# Substitutions in a nanobody against a YbaB/EbfC family protein

The target is a YbaB/EbfC DNA-binding family protein from Thermomonosporaceae.

Target sequence: MSEFGDLANMDIDRLLRISEEYSAKVQEMQERSADLKGHAESKDRRIKVTCTVDGGITDIDIDPRAMRMSAANFAETLKTLIHEANADLQRQLSELMTETYGAEANPLSFKDNQKEAHERVEAAAAMFDRTLEDAMTELSRISKQLGL

Starting nanobody, numbered sequentially rather than by an antibody scheme: EVQLLESGGGEVQPGGSLRLSCAASGFTVSSYIMSWYRQAPGKQREWVSTIETDGDIEYAESVKGRFTISRDNAKNTLYLQMSSLRAEDTAVYYCAALYYTGKWITYNGNNARMYWGQGTLVTVKP

Modelled complex:
């Protein structure tokens, strides 16, 4: 009777600890991933792009000398930089997921570690698609404003 | 109000010379990044030359050694001296002035303006 009750109580306490550890890891992943920034710059360092997981493209910085290229070359350069910034961000996300989830082995609590990592990668890919559309729209607006 | 007015275009034989002028009003040419662009029929507008606010000068490779950009602050005028003209130099030439604040043109900052003249035609004939 007492041994059965002790085992039942021990099982409950173990499940609570596992749940708390999982919640802490999810929160840690969310907090750290929100601070990550993907970066890219052109070879001549005249165009710089920054992106984040939740914010998409947050900065595009253009040296006025970049306005010397044709509109087509400018658009192609910007598309390349957006892809590179996203690739840099995705690399950092992959490293963070390895640090956060791959270093801890708990057979009961972490079936969802890979699910959370996969969802963050999918969210970043979806954000990238929206960010590219926004950037191409904004490139058109900037070109009109500057008369290119 | 910022305005740019180009003049000095015309017809010239291959190897000839022309001097383009761009009279500016509403700003001081030394305070803006001043450029020449050109557009040949059926082609995209292309950059020709720039003089920076600090006097630094650059040319497109296709015109280096043949074209000279300058400015006259007293007349508030930008110039393009063109020599050794070729058939491929036939285009409408545009004066442009770029104003921006800060170090970078920023995508969300709305911190830049580019002003254009109406253009002047240069025709190089055989």

All structures and outcomes here are computed from models of the binding interface, not measured.

## Trial 1: I to L at position 105, Y to I at position 107

With these CDR3 substitutions, the nanobody is predicted to bind more weakly than the starting design, which is the initial baseline. L105 moves a branch point within a hydrophobic side chain, and I107 gives up an aromatic ring. Neither design docks reliably, so contacts cannot explain the difference.

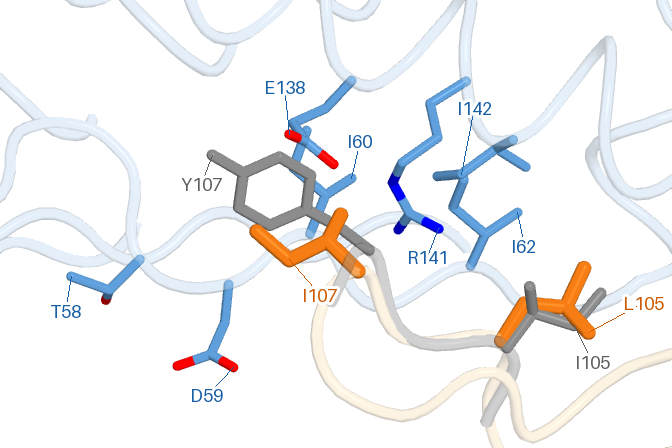
I to L at position 105 and Y to I at position 107, with old side chains gray, new ones orange, and target residues including I60, I62 and I142 blue. Here and below, any dashes link polar atoms that lie close in one sampled model; a bond that most other predictions lack is treated as absent in the text.

## Trial 2: Y to W at position 100, W to E at position 104

Predicted affinity falls with this CDR3 pair. One ring grows, while another gives way to a negative charge. Losing hydrophobic surface at 104 may be costly, but there is no dependable pose to confirm it.

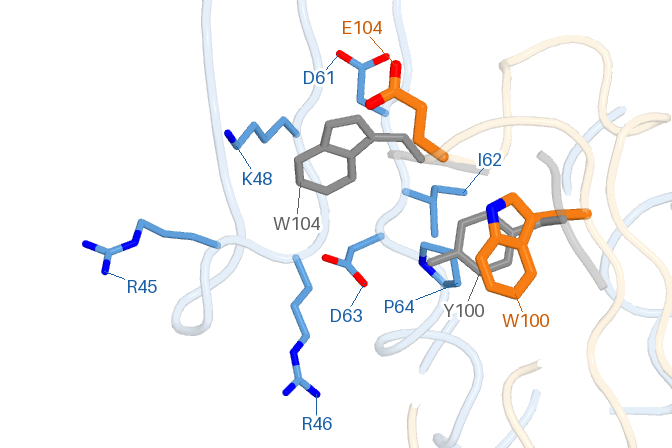
Y to W at position 100 and W to E at position 104, with target R46, K48 and D61 through P64.

## Trial 3: E to Q at position 58, I to Y at position 105

This variant scores below the baseline. Q58 removes a charge from CDR2 with little change in size, and Y105 adds bulk to CDR3. The binder's placement remains uncertain, and neither substitution can be blamed alone.

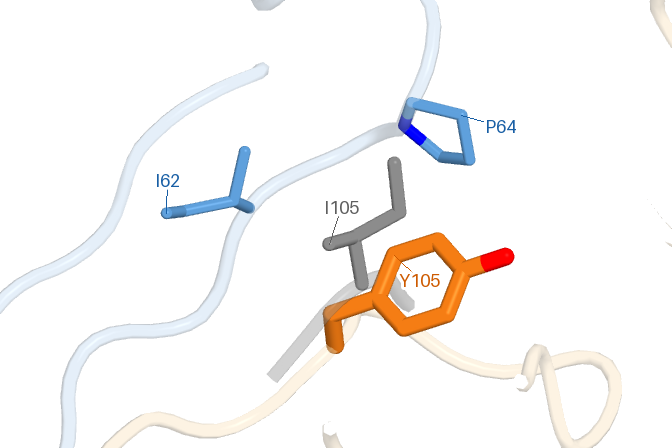
I to Y at position 105, with target I62 and P64.

## Trial 4: L to F at position 98, R to M at position 113

Binding is predicted to weaken with F98 and M113. CDR3 gains a ring and loses a positive charge, yet the more hydrophobic loop still finds no well-defined place on the target.

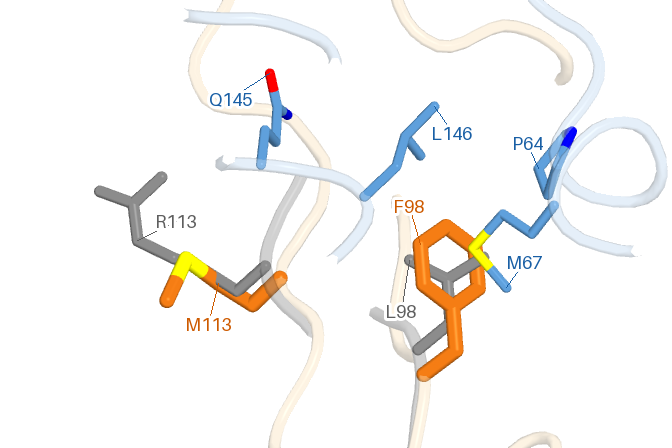
L to F at position 98 and R to M at position 113, with target P64, M67, Q145 and L146.

## Trial 5: E to R at position 52, A to L at position 112

Together, these substitutions lower predicted affinity. R52 reverses a charge in CDR2, and L112 enlarges a small CDR3 side chain. The modelled complex is too uncertain to show which matters.

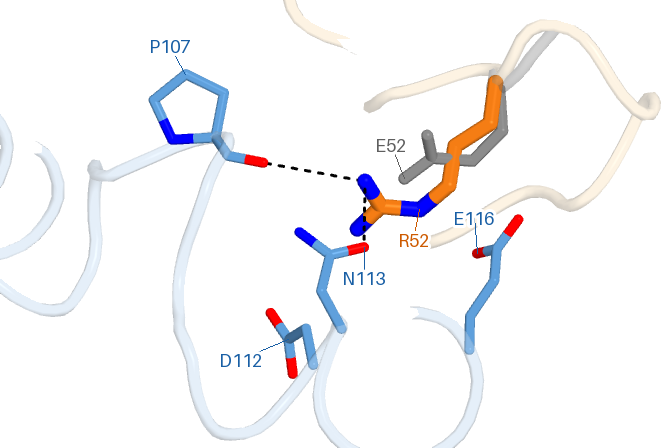
E to R at position 52, with the old binder overlaid on the new pose and target P107, D112, N113 and E116.

## Trial 6: W to R at position 104, Y to L at position 107

The design with R104 and L107 scores below the baseline. CDR3 trades its rings at these positions for a flexible cation and a smaller hydrophobic group. No trustworthy contacts are available for either design.

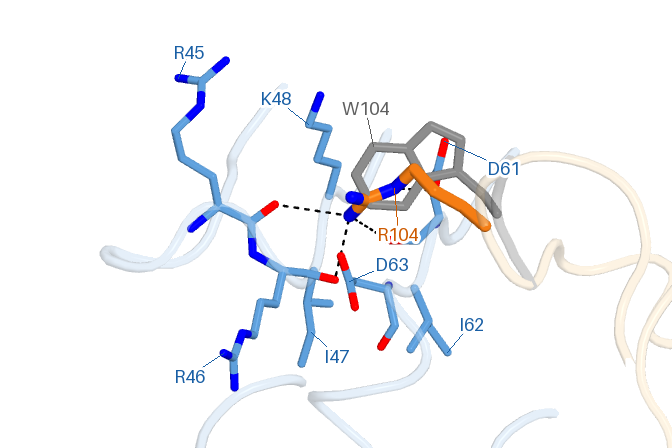
W to R at position 104, with target R45 through K48 and D61 through D63.

## Trial 7: Y to F at position 107, A to D at position 112

This CDR3 variant is predicted to bind more weakly. F107 drops only a hydroxyl, while D112 introduces a charge. With both changing at once and the docking unresolved, the result says little about either individually.

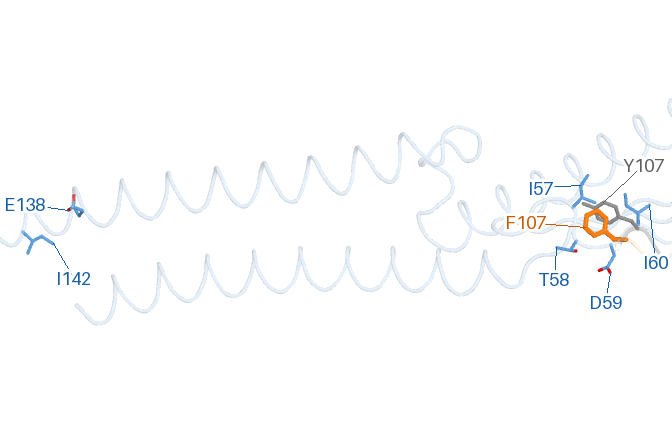
Y to F at position 107, with target I57 through I60, E138 and I142.

## Trial 8: L to F at position 98, N to I at position 110

Predicted affinity falls, so the starting design remains the baseline. A larger side chain at 98 and the loss of a polar amide at 110 add nonpolar surface to CDR3 without settling the binder into a reliable pose.

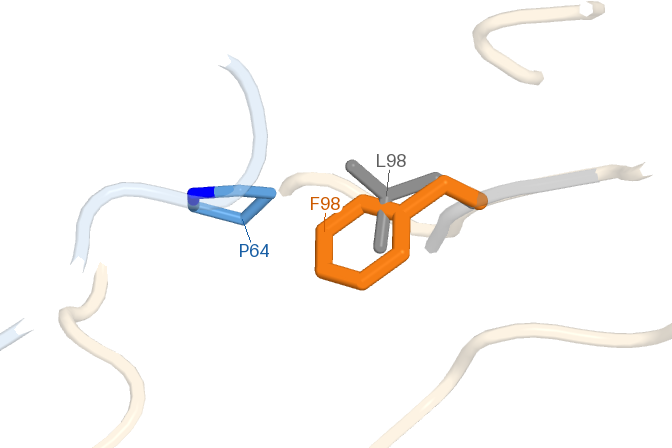
L to F at position 98, with the old binder overlaid on the new pose and target P64.

## Trial 9: E to D at position 58, N to P at position 108

The nanobody with D58 and P108 is predicted to bind more tightly and becomes the baseline. Where the starting design has no clear placement, this one has a credible pose. D58 in CDR2 forms a salt bridge with target R68, while P108 in CDR3 only grazes target T58 and D59.

D keeps the charge of E on a shorter, less flexible side chain, which may suit the pairing with R68. P restricts the backbone and could help by shaping the loop. Either or both may account for the gain.

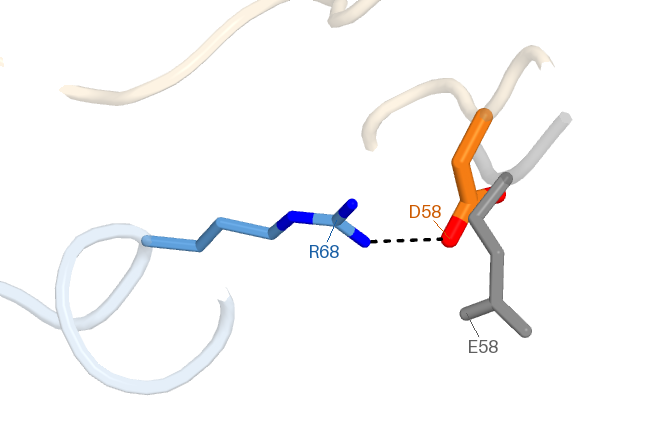
E to D at position 58, with target R68.

## Trial 10: I to A at position 33, L to D at position 98

Predicted affinity falls sharply with this pair. In the baseline, L98 in CDR3 rests against target P64, while I33 in CDR1 has no consistent target contact. The variant loses its defined pose. A carboxylate is plausibly a poor partner for the nonpolar ring of P64, though trimming I33 could also remove support within the binder.

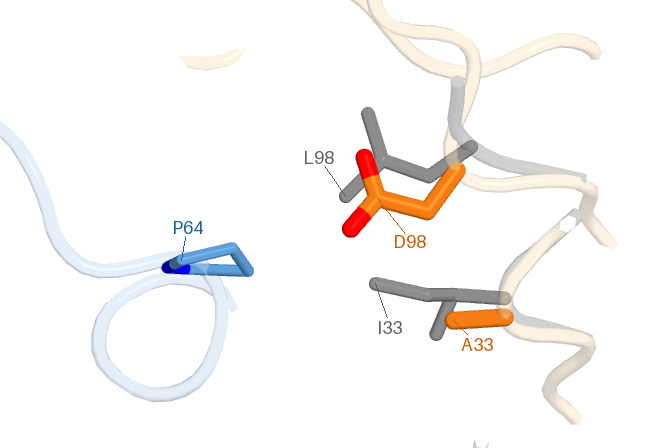
I to A at position 33 and L to D at position 98, overlaid on the baseline pose with target P64.

## Trial 11: W to G at position 104, Y to I at position 107

This variant scores far below the baseline. Binder W104 ordinarily lies across target R46, K48, D61, I62 and D63, while Y107 sits against target I60 and shares a backbone hydrogen bond with it. After the substitutions, the binder can no longer be placed reliably.

G removes the broad ring at 104 and loosens the backbone. I107 could in principle keep a backbone hydrogen bond, so lost packing or altered loop shape is the likelier cause.

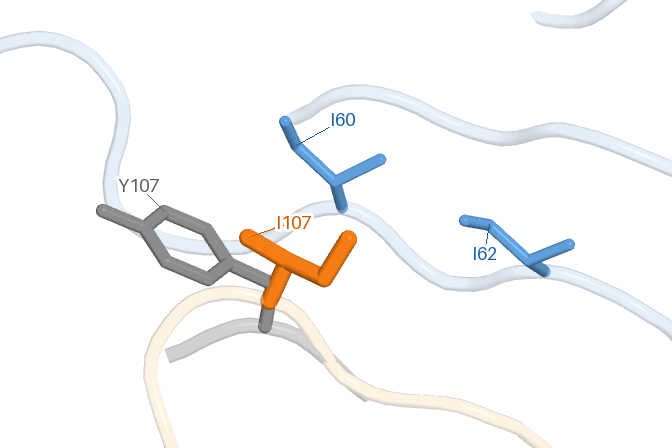
Y to I at position 107, with target I60 and I62.

## Trial 12: W to R at position 104, Y to L at position 107

The pair from trial 6, now on a baseline carrying D58 and P108, is predicted to bind far more weakly. The rings that cover the target's R46 and K48 patch and touch its I60 are gone, and the pose becomes uncertain. R104 might pair with target D61 or D63, but it would also approach positive charges and offers less flat surface than W. L107 may share the blame.

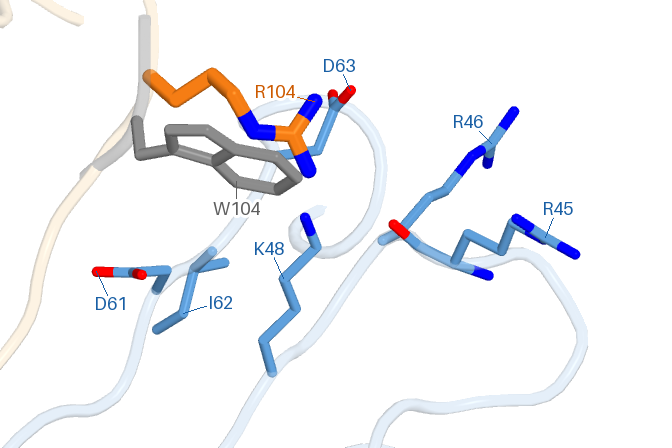
W to R at position 104, overlaid on the baseline pose with target R45, R46, K48 and D61 through D63.

## Trial 13: Y to I at position 100, Y to F at position 107

Predicted affinity rises greatly, and both CDR3 substitutions join the baseline. I100 contacts target P64, as Y100 does. F107 keeps the backbone hydrogen bond with target I60, but its packing shifts from I60 to target I62, I142 and Q145. Elsewhere, binder D58 now presses against target R68, the backbone of binder A112 hydrogen-bonds to target Q145, and framework W116 hydrogen-bonds to the backbone of target L146.

Without a hydroxyl to satisfy, the ring at 107 may settle more easily between the target's hydrophobic strand and helix residues. It cannot take sole credit, however. I100 arrives with it, and in trial 7 F107 belongs to a lower-scoring variant, paired with D112 on a different baseline.

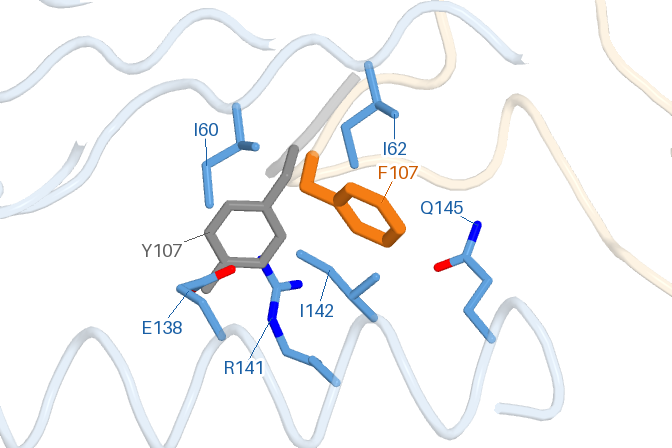
Y to F at position 107, with the old binder overlaid on the new pose and target residues including I60, I62, I142 and Q145.

## Trial 14: F to H at position 107, N to L at position 110

With H107 and L110 in CDR3, the design scores far below the baseline. H puts a polar ring where F meets target I62, I142 and Q145, and the side chain of L cannot reproduce the hydrogen bond from N110 to target Q145. No dependable pose remains. Both substitutions seem to mismatch the local polarity, in opposite directions.

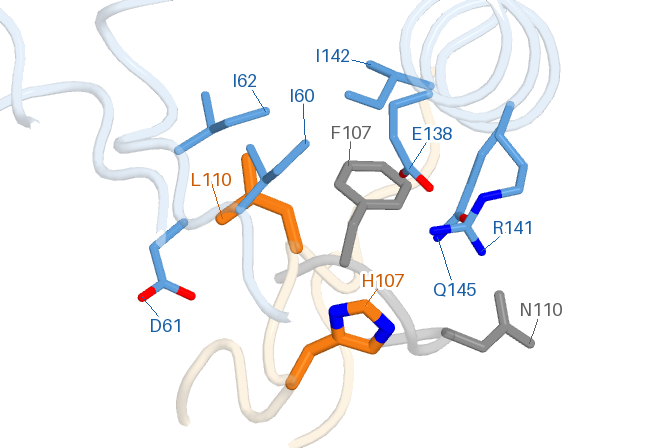
F to H at position 107 and N to L at position 110, overlaid on the baseline pose with target residues including I62, I142 and Q145.

## Trial 15: D to I at position 58, R to L at position 113

Binding is predicted to weaken, and the baseline stands. I58 in CDR2 still leans on target R68 but cannot form the salt bridge. In CDR3, R113 merely brushes target Q145, and L113 makes no lasting contact. Binder F107 also loses its packing against Q145. The missing charge pair is the simplest explanation, though this indirect loss may contribute.

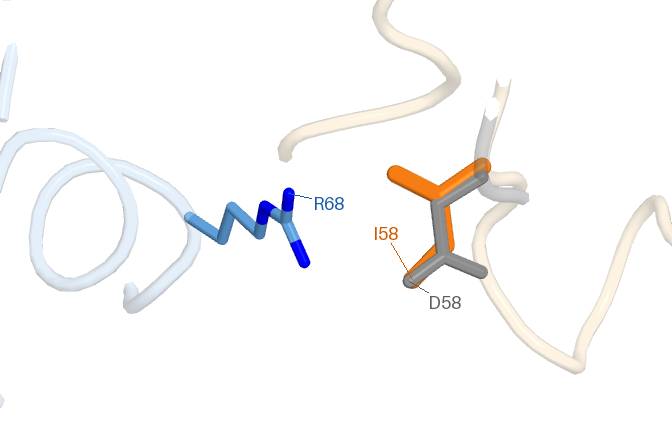
D to I at position 58, with target R68.

## The best design and what the target wants

The best design comes from trial 13 and carries D58, I100, F107 and P108. It scores far above the start, and its interface is predicted with moderate confidence.

Final sequence: EVQLLESGGGEVQPGGSLRLSCAASGFTVSSYIMSWYRQAPGKQREWVSTIETDGDIDYAESVKGRFTISRDNAKNTLYLQMSSLRAEDTAVYYCAALYITGKWITFPGNNARMYWGQGTLVTVKP

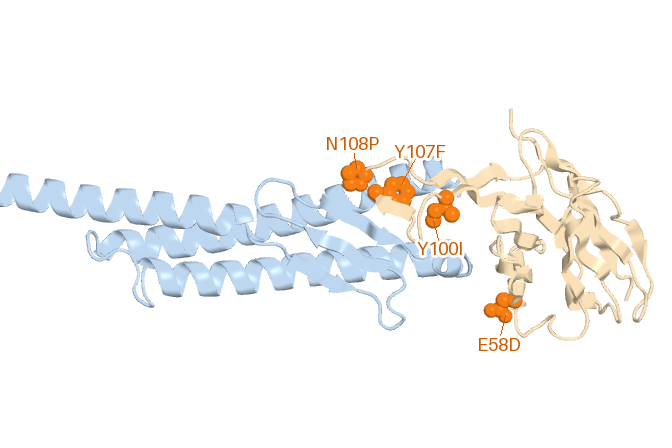
The whole final complex, with the target pale blue, the binder pale orange, and side chains that differ from the start as orange spheres.

The predictions favor a CDR3 that runs along a target strand, with binder I105 and F107 making backbone hydrogen bonds to target I62 and I60, respectively. They favor a broad aromatic side chain at 104, a nonpolar ring at 107 reaching target I62 and I142, and possibly a stiffening P at 108. Hydrophobic binder residues I33, L98, I100 and I105 gather around target P64.

Matched polar groups surround this core. Binder E52 and D58 form salt bridges with target R68, which also lies against framework W47, and binder K103 pairs with target D63. Binder N110 and the A112 backbone hydrogen-bond to target Q145, while binder M114 rests on target L146. Framework Y37, Q44 and W116 add hydrogen bonds to the target's backbone, though no trial varies them.

The predictions disfavor variants that put a charge at 98, remove the ring at 104, place H or an aliphatic residue at 107, or make 58 or 110 hydrophobic. Because every trial changes a pair of positions, each of these single-position preferences is an inference.